# Fitting a nanobody to the strand and helix surface of BtrW

This site on the serine/threonine-protein kinase BtrW posed a mixed chemical problem. A strand near the target's N-terminus offered backbone groups for hydrogen bonding, while the neighboring helix placed nonpolar side chains among charged ones. A binder had to cover the greasy patches without leaving the polar groups buried and unpaired. Nothing was measured in a lab: the structures and the effect of every edit were computed predictions.

Target sequence: MPHAVDVRIRNDVSDIVILRDTLDHLAREFGIPQRALTQLQVALDEVASNVIKYSWDDGGPHEFLVRIIVQPDRVDLELFDDGREFDPVTALPPTQPAAGQRPRPGGLGIHLIKQLVDRFAYERIDGRNHTTLSKTCEVGTAVQRSEE

Starting nanobody: QVQLQESGGGLVQPGSSLRLSCAASGFYSDLSYDHWVRQAPGKGPEWVSIIFGSSGTKNYATSVKGRFSISRDNPSKTLYLQMNSLRPEDSAVYYCARQQLIISEDSPFGPPPYYRGQGTQVTVSS

A model of the two together, with the target as the first chain:
């Protein structure tokens, strides 16, 4: 049976730790494999950071919703925000640095997400951005402790 | 309906310590995030600290790291902020807040419950 958790996140980078800790908790509770957990955490950090940094220009307080769904054969992450319309899935990756040049800061995030997860999708629904990340993995019961 | 009640504020001299408490009533599970936020007159809210109820993971704003300590007692549903080496710039109304997360076997959609108290005043003056 799927297990789902919804999490409210402020448009403040200090809230990203909430997403990391929630995923860690779900991984211990339901047995998300460590490699998939790490890939999901990196991908979610990047997508959530982009929502925080770019979805609103007014400098005011905003929130968005992150849904984490643990299935026997995958983990799904969904983000819902009421910011400006922007499709991160079709955005062009930044230019790779030429040999001998320093890498550009912050330029590879969307390309990295596409390499970490098995599905990266976007749609605009009822005035909200809806971003989905999915990672296929065998989810099972974590190693049980013999006592508390 | 969950309610949060802060206490422990007051008027103190620089260098003093105070311990703030935040008592919760209503539903509770370990899967929750508790925050302390403060707001000085004429300024926007400033995040102070966070604790995850299950793991006990903590984080602090740079302005208070090393001086403030967040803790939580899950059986009594009480959040604490120990404030040491207080400075005049720590003067503010301090609020606690709680995001209670719920694991569902259906596909829930909607924001989880988020609760905030009415605040307690801390004033640090010479």
């Amino acid at each position: 049976m799927p297990h789902a958790v919804d999490v409210r996140i402020r448009n403040d980078v200090s809230d990203i730790v909430i997403l990391r800790d929630t995923l860690d908790h779900l991984a211990r509770e339901f047995g998300i494999p460590q490699r998939a957990l790490t890939q999901l955490q990196v991908a979610l950090d990047e997508v959530a950071s982009n929502v925080i940094k770019y979805s609103w220009d007014d400098g005011g307080p905003h929130e968005f919703l992150v849904r984490i769904i643990v299935q026997p054969d995958r983990v799904d992450l969904e983000l819902f925000d009421d910011g400006r319309e922007f499709d991160p899935v079709t955005a062009l990756p930044p230019t790779q640095p030429a040999a001998g040049q320093r890498p550009r800061p912050g330029g590879l995030g969307i390309h990295l997400i596409k390499q970490l997860v098995d599905r990266f999708a976007y749609e605009r629904i009822d005035g909200r951005n809806h971003t989905t990340l999915s990672k296929t993995c065998e989810v099972g019961t974590a190693v049980q402790r013999s006592e508390e | 309906q969950v309610q949060l009640q802060e206490s422990g504020g007051g008027l103190v001299q620089p260098g003093s310590s105070l311990r703030l408490s935040c008592a919760a009533s209503g539903f509770y599970s370990d899967l929750s995030y508790d925050h302390w936020v403060r707001q000085a007159p004429g300024k926007g809210p400033e995040w102070v600290s966070i604790i995850f109820g299950s793991s006990g993971t903590k984080n602090y704003a740079t302005s208070v790291k090393g001086r403030f300590s967040i803790s939580r007692d899950n059986p009594s549903k009480t959040l604490y902020l120990q404030m040491n080496s207080l400075r005049p710039e720590d003067s503010a109304v301090y609020y606690c807040a709680r995001q209670q997360l719920i694991i569902s076997e259906d596909s829930p959609f909607g924001p989880p419950p988020y609760y905030r108290g009415q605040g307690t005043q801390v004033t640090v003056s010479s």

Residues were numbered sequentially along each chain, not by an antibody scheme. At the start, the nanobody's long CDR3 loop lay along target residues H3 to R8, while CDR1, CDR2 and framework residue W47 met the target helix between S14 and H25. Each variant was made from the running best, initially the starting design, and compared with it.

## The helix face and the strand edge

The first variant combined F52Y and S104I. Binder F52 had rested against target D21, and binder S104 had shared a backbone hydrogen bond with target A4. The modelled interaction became much weaker. No reliable pose emerged, so the contacts could not show whether the added hydroxyl or the bulkier isoleucine was responsible.

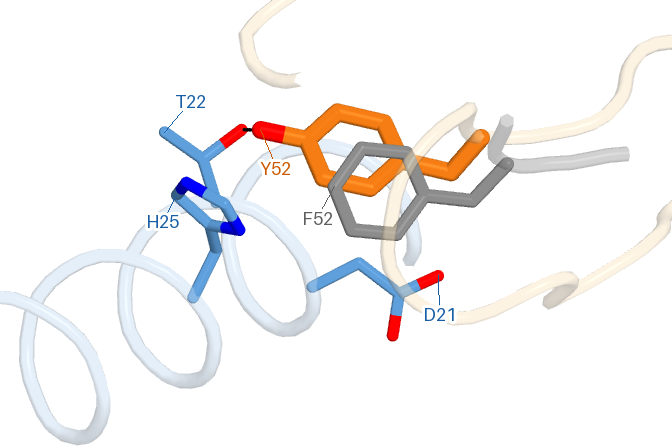
Binder edit F52Y near target D21, T22 and H25, with the old side chain gray, the new one orange and target residues blue. These views use one predicted model apiece and draw its polar contacts as dashes; the text goes by what most predictions agree on, which may be fewer bonds.

I103M and S104P changed adjacent CDR3 residues. Binder I103 had nestled among target V5, L26 and F30, next to the bond between binder S104 and target A4. This pair came out far behind in the prediction, with no dependable placement. Proline lacks a backbone NH and may have disrupted strand pairing, while flexible methionine may have fitted the nonpolar patch less well.

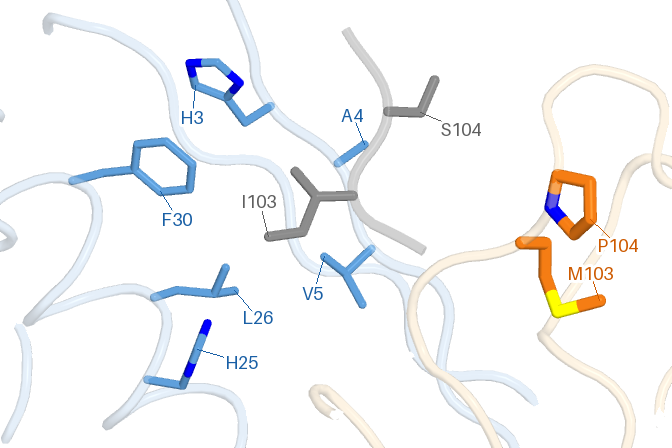
I103M and S104P laid onto the earlier pose, beside target A4, V5, L26 and F30.

Y33K was paired with G110A. In CDR1, binder Y33 had lain against target I18 and D21 and hydrogen-bonded to target T22 and the I18 backbone. Binder G110 had only grazed target D6 and R67. The predicted effect was strongly negative, and the complex was left uncertain. Plausibly, a charged lysine made a poor cover for target I18, although alanine could also have strained CDR3.

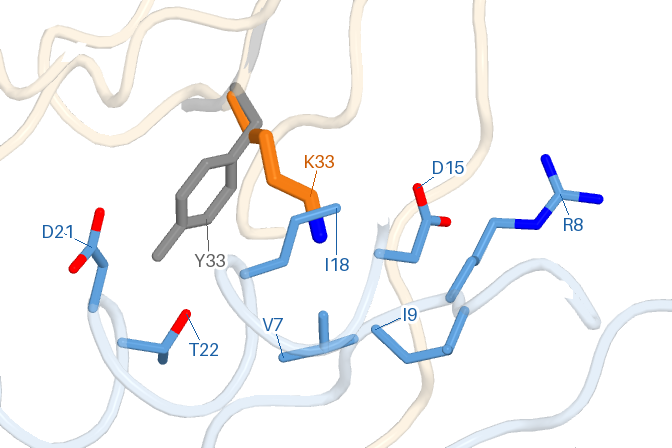
Y33K superimposed on the earlier pose, near target I18, D21 and T22.

L31Y and E105M each replaced a histidine's neighbor: binder L31 had touched target H25, and binder E105 had touched target H3. Predicted affinity was much lower. The new contacts could not be trusted, but a larger ring might have crowded the helix, and methionine gave up a carboxylate suited to a polar partner.

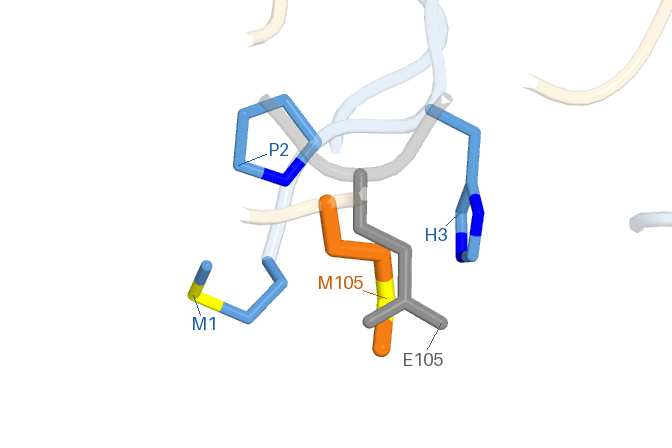
E105M beside target M1, P2 and H3.

## CDR3 along the strand, with CDR2 on the helix

L101I and F109Y came next. Binder L101 had covered target V5 and V7, whereas binder F109 had made only glancing contact with target D6 and R67. The combination was computed to be unfavorable, and its pose was unresolved. Isoleucine branches closer to the backbone than leucine and may have fitted the valines poorly, but its effect could not be separated from the tyrosine's.

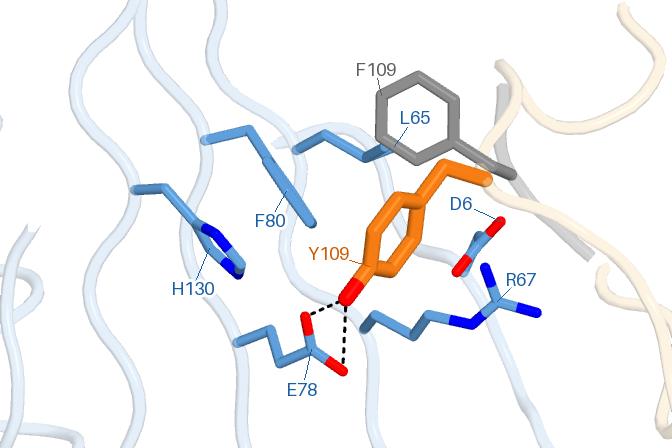
F109Y with target D6, L65, R67 and F80.

F109Y was also tried with P112L. Unlike the loosely engaged binder F109, binder P112 had sat across target D6, V7 and R8. This variant fell far behind in the prediction and had no well-defined pose. The steeper drop than with L101I suggested that the proline's compact, rigid ring mattered, though F109Y was never tested alone.

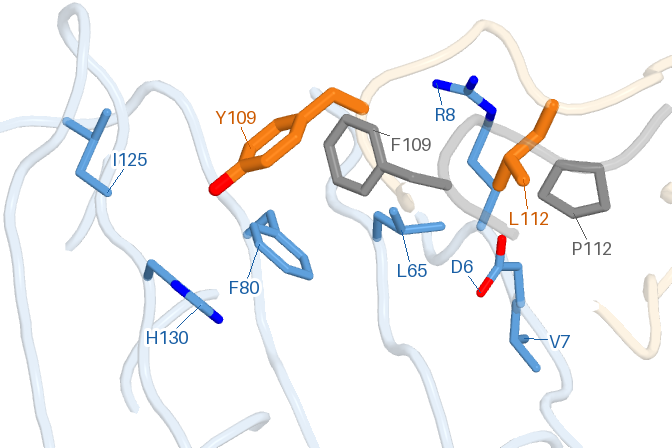
P112L and F109Y near target D6, V7, R8 and L65.

T57Y and G110D altered lightly engaged positions. Binder T57 in CDR2 had brushed target D21, and binder G110 had brushed target D6 and R67. The modelled interaction weakened, leaving no credible geometry to inspect. One possible cause was that the new aspartate brought negative charge near target D6 while removing glycine's backbone freedom.

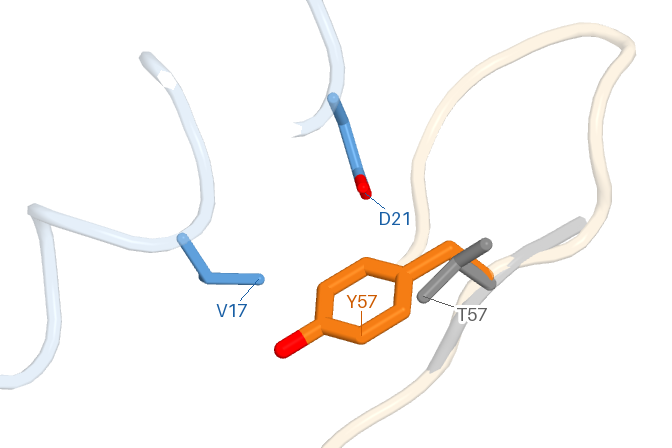
T57Y laid onto the earlier pose, next to target V17 and D21.

S104W and P112Q edited the binder serine paired with target A4 and the binder proline spanning target D6 to R8. The predicted effect was negative. Binder W104 kept the backbone bond, but Q112 reached only target D6. Elsewhere, binder F109 gained contact with target A4, while binder I103 lost target V5 and binder P111 lost target R8. Thinner packing along the strand was the likely cost, and either edit could have contributed.

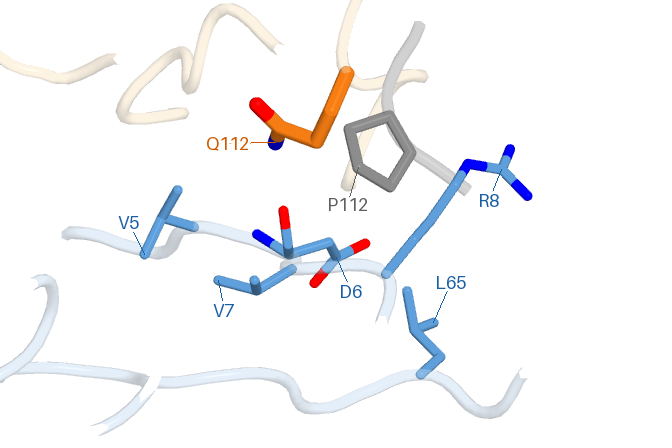
P112Q alongside target D6, V7 and R8.

F52Y returned with I103E. Binder F52 had leaned on target D21, and binder I103 had occupied the patch formed by target V5, L26 and F30. Predicted affinity dropped sharply, and the nanobody could not be placed with confidence. Burying a carboxylate among nonpolar groups is usually costly, which offered one explanation, although F52Y had already appeared in another large loss.

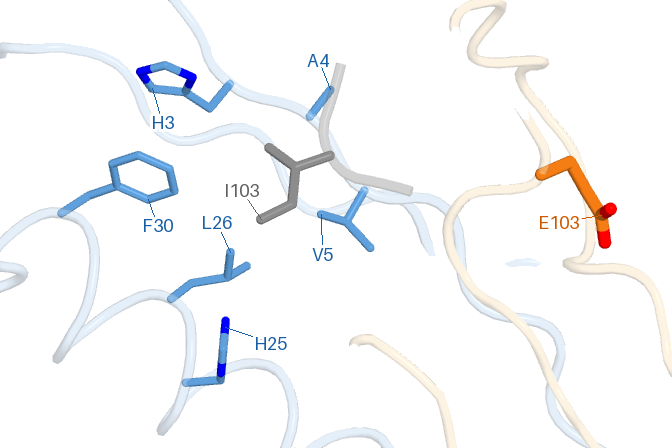
I103E overlaid on the earlier pose, among target V5, L26 and F30.

L101F and P111L enlarged binder L101, which had lain on target V5 and V7, and binder P111, which had met target R8. The pair was computed to be highly unfavorable. With no reliable structure, the reasons stayed tentative: phenylalanine may have been too large for the space, or the loop may have loosened without its proline.

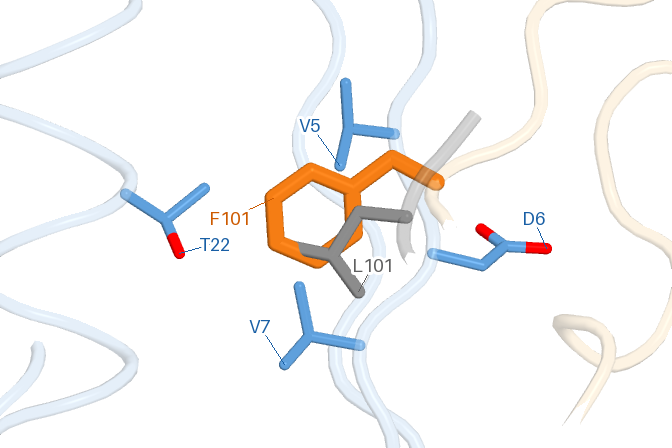
L101F near target V5, V7 and T22.

Q99G was combined with P108D. Binder Q99 had contacted target V7 and R8 and hydrogen-bonded to the R8 backbone. Binder P108 had touched target A4 and bonded through its backbone to target R67. The modelled interaction was far weaker, and the pose was indeterminate. Glycine could supply neither glutamine's amide nor its packing, a plausible cost whatever the aspartate did. The starting design remained the running best.

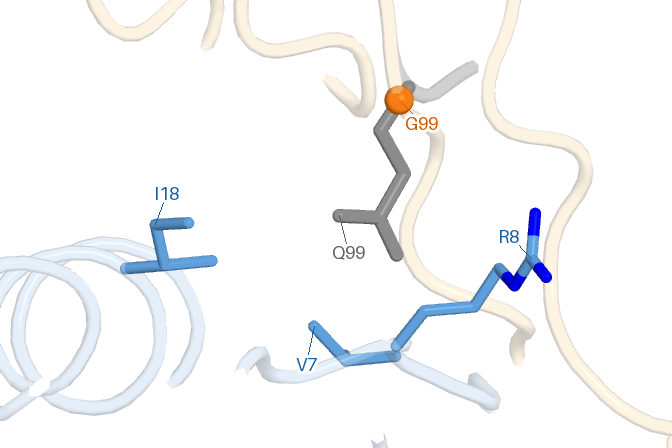
Q99G placed on the earlier pose, with target V7, R8 and I18.

## The middle of CDR3 and the contacts around target I18

S107E and F109P changed binder S107, which had no consistent target partner, and binder F109, which had skimmed target D6 and R67. The variant came out ahead in the prediction and became the running best. Binder E107 stayed unengaged, but P109 settled against target A4, V5 and D6. Binder P108 gained packing against target R67, while binder P111 lost target R8. Proline may have shaped the loop to lie closer to the strand, though a longer-range contribution from the glutamate could not be excluded.

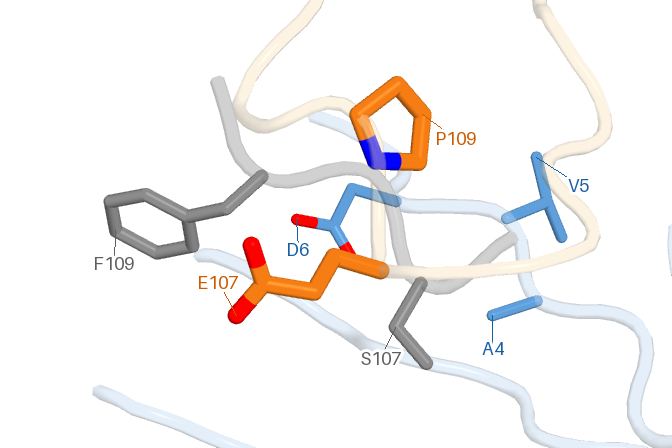
F109P and S107E near target A4, V5 and D6, with the old binder laid onto the new pose.

I50E and G110R were made on that new background. There, binder I50 had pressed against target I18, and the backbone of binder G110 had hydrogen-bonded to target D6. The predicted effect was large and negative, with no trustworthy pose. Glutamate probably suited target I18 poorly. Every variant replacing binder G110 had also lost ground, whatever the new charge, hinting at a need for glycine's small size or flexibility, though each carried a second edit.

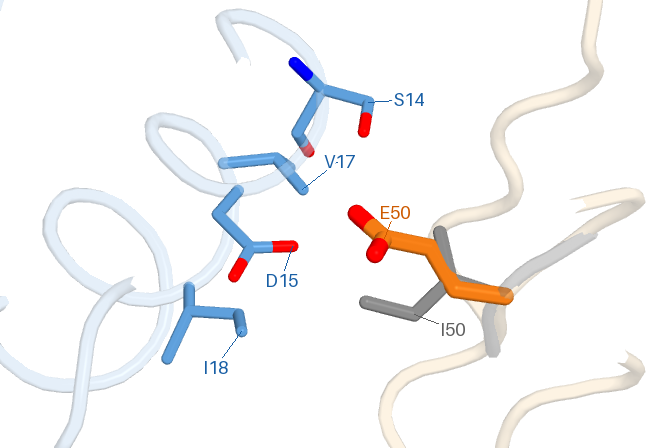
I50E laid onto the earlier pose, facing target S14, D15, V17 and I18.

Y33F was tried with D106G. Binder Y33 had contacted target I18 and D21 and hydrogen-bonded to the target backbone at I18 and T22, while binder D106 had lacked a steady partner. Predicted affinity was higher, and both edits were carried forward. Binder F33 still covered target I18, and binder G106 formed a backbone-to-backbone bond with target P2. Binder S104 also added a bond to the backbone of target A4. The tyrosine hydroxyl thus seemed dispensable, and glycine may have let the loop extend its pairing along the target.

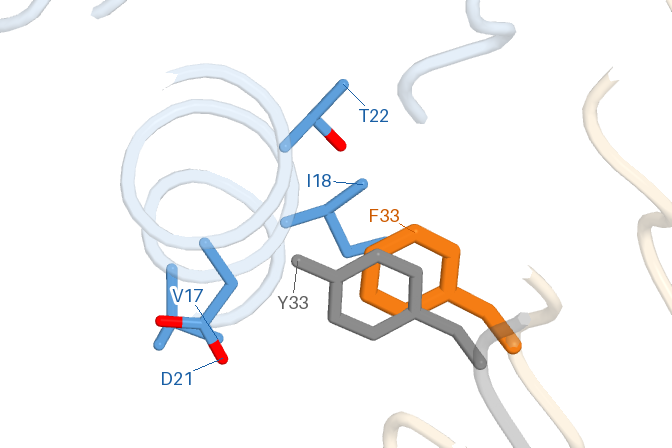
Y33F beside target V17, I18, D21 and T22.

## Around target D21 and A4

F52S and S104T replaced the binder ring resting on target D21 and the binder serine bonded to target A4. The modelled interaction grew stronger, making this the running best. Binder S52 now hydrogen-bonded to target D21, and T104 preserved the bonding to target A4. Binder T57, L101 and P111 gained packing against target V17, T22 and R8, respectively. In exchange, binder S54 lost hydrogen bonds to target H25 and R28, and binder T57 lost its bond to target D21. A short hydroxyl side chain probably suited that aspartate better than phenylalanine or the much longer tyrosine, although threonine's preference for extended backbones may also have helped.

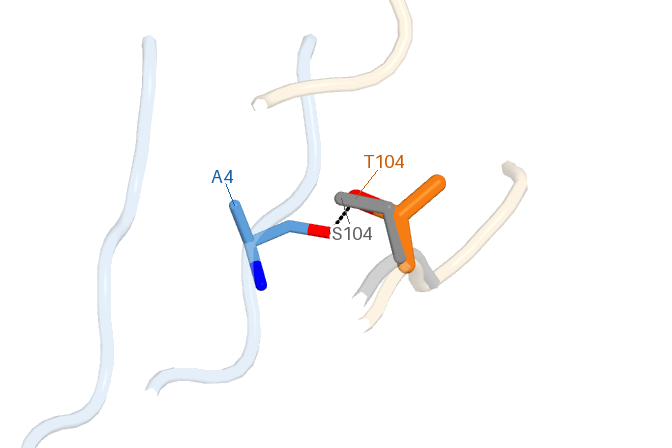
S104T next to target A4.

I102T and P108N followed. Binder I102 had been at the fringe of target A4 and V5, and binder P108 had packed against target A4 and R67. Predicted affinity was essentially unchanged, so the running best stood. Binder T102 remained marginal, and N108 only grazed target R67. Binder H35 gained contacts with target R10 and D15, as did binder E107 with target P2. Meanwhile, binder T104 and G110 lost hydrogen bonds to target A4 and D6, respectively, and binder E105 lost its packing against target H3. The gains and losses may have cancelled.

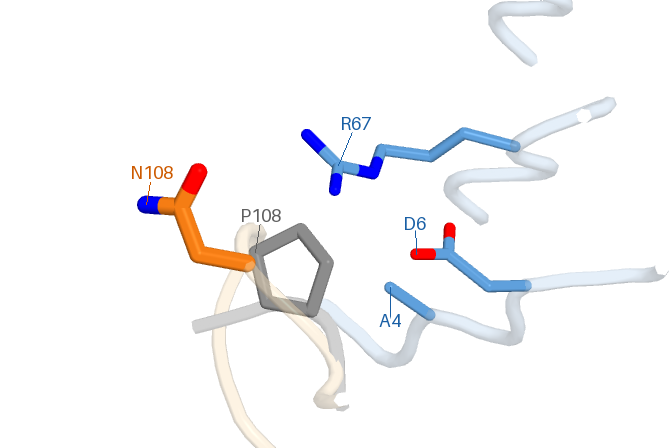
P108N with target A4, D6 and R67.

## The whole interface

The overall best carried Y33F, F52S, S104T, D106G, S107E and F109P. It finished far ahead of the starting design in the prediction, with a confidently modelled interface.

Final nanobody: QVQLQESGGGLVQPGSSLRLSCAASGFYSDLSFDHWVRQAPGKGPEWVSIISGSSGTKNYATSVKGRFSISRDNPSKTLYLQMNSLRPEDSAVYYCARQQLIITEGEPPGPPPYYRGQGTQVTVSS

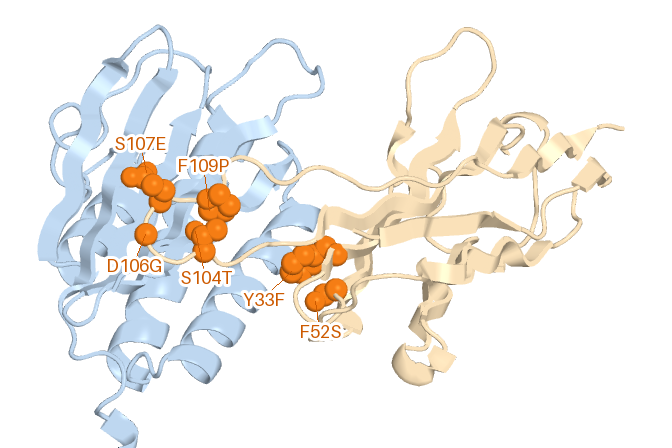
The final complex, with the target pale blue, the binder pale orange and side chains that differ from the start as orange spheres.

Because edits always came in pairs, the preferences at single positions remained inferences. Along the target strand, the predictions favored a close-fitting CDR3 rich in backbone hydrogen bonds: binder T104 with target A4, binder G106 with target P2 and binder G110 with target D6. They also favored compact prolines at binder positions 109 and 112, and a glutamine at 99 reaching the backbone of target R8. Aliphatic binder L101 and I103 covered the nonpolar surface running from target V5 and V7 to L26 and F30.

On the helix, the predictions favored nonpolar cover for target I18, supplied by an aromatic ring at binder position 33 and isoleucine at 50, with a small hydrogen-bond donor at binder position 52 for target D21. Binder positions 102 and 108 tolerated small, neutral polar residues. The predictions argued against variants that put charge at binder positions 33, 50 or 103, reshaped L101, stripped the side chain from Q99, placed tyrosine at 52 or 109, put proline or a bulky residue at 104, or replaced G110 or P112.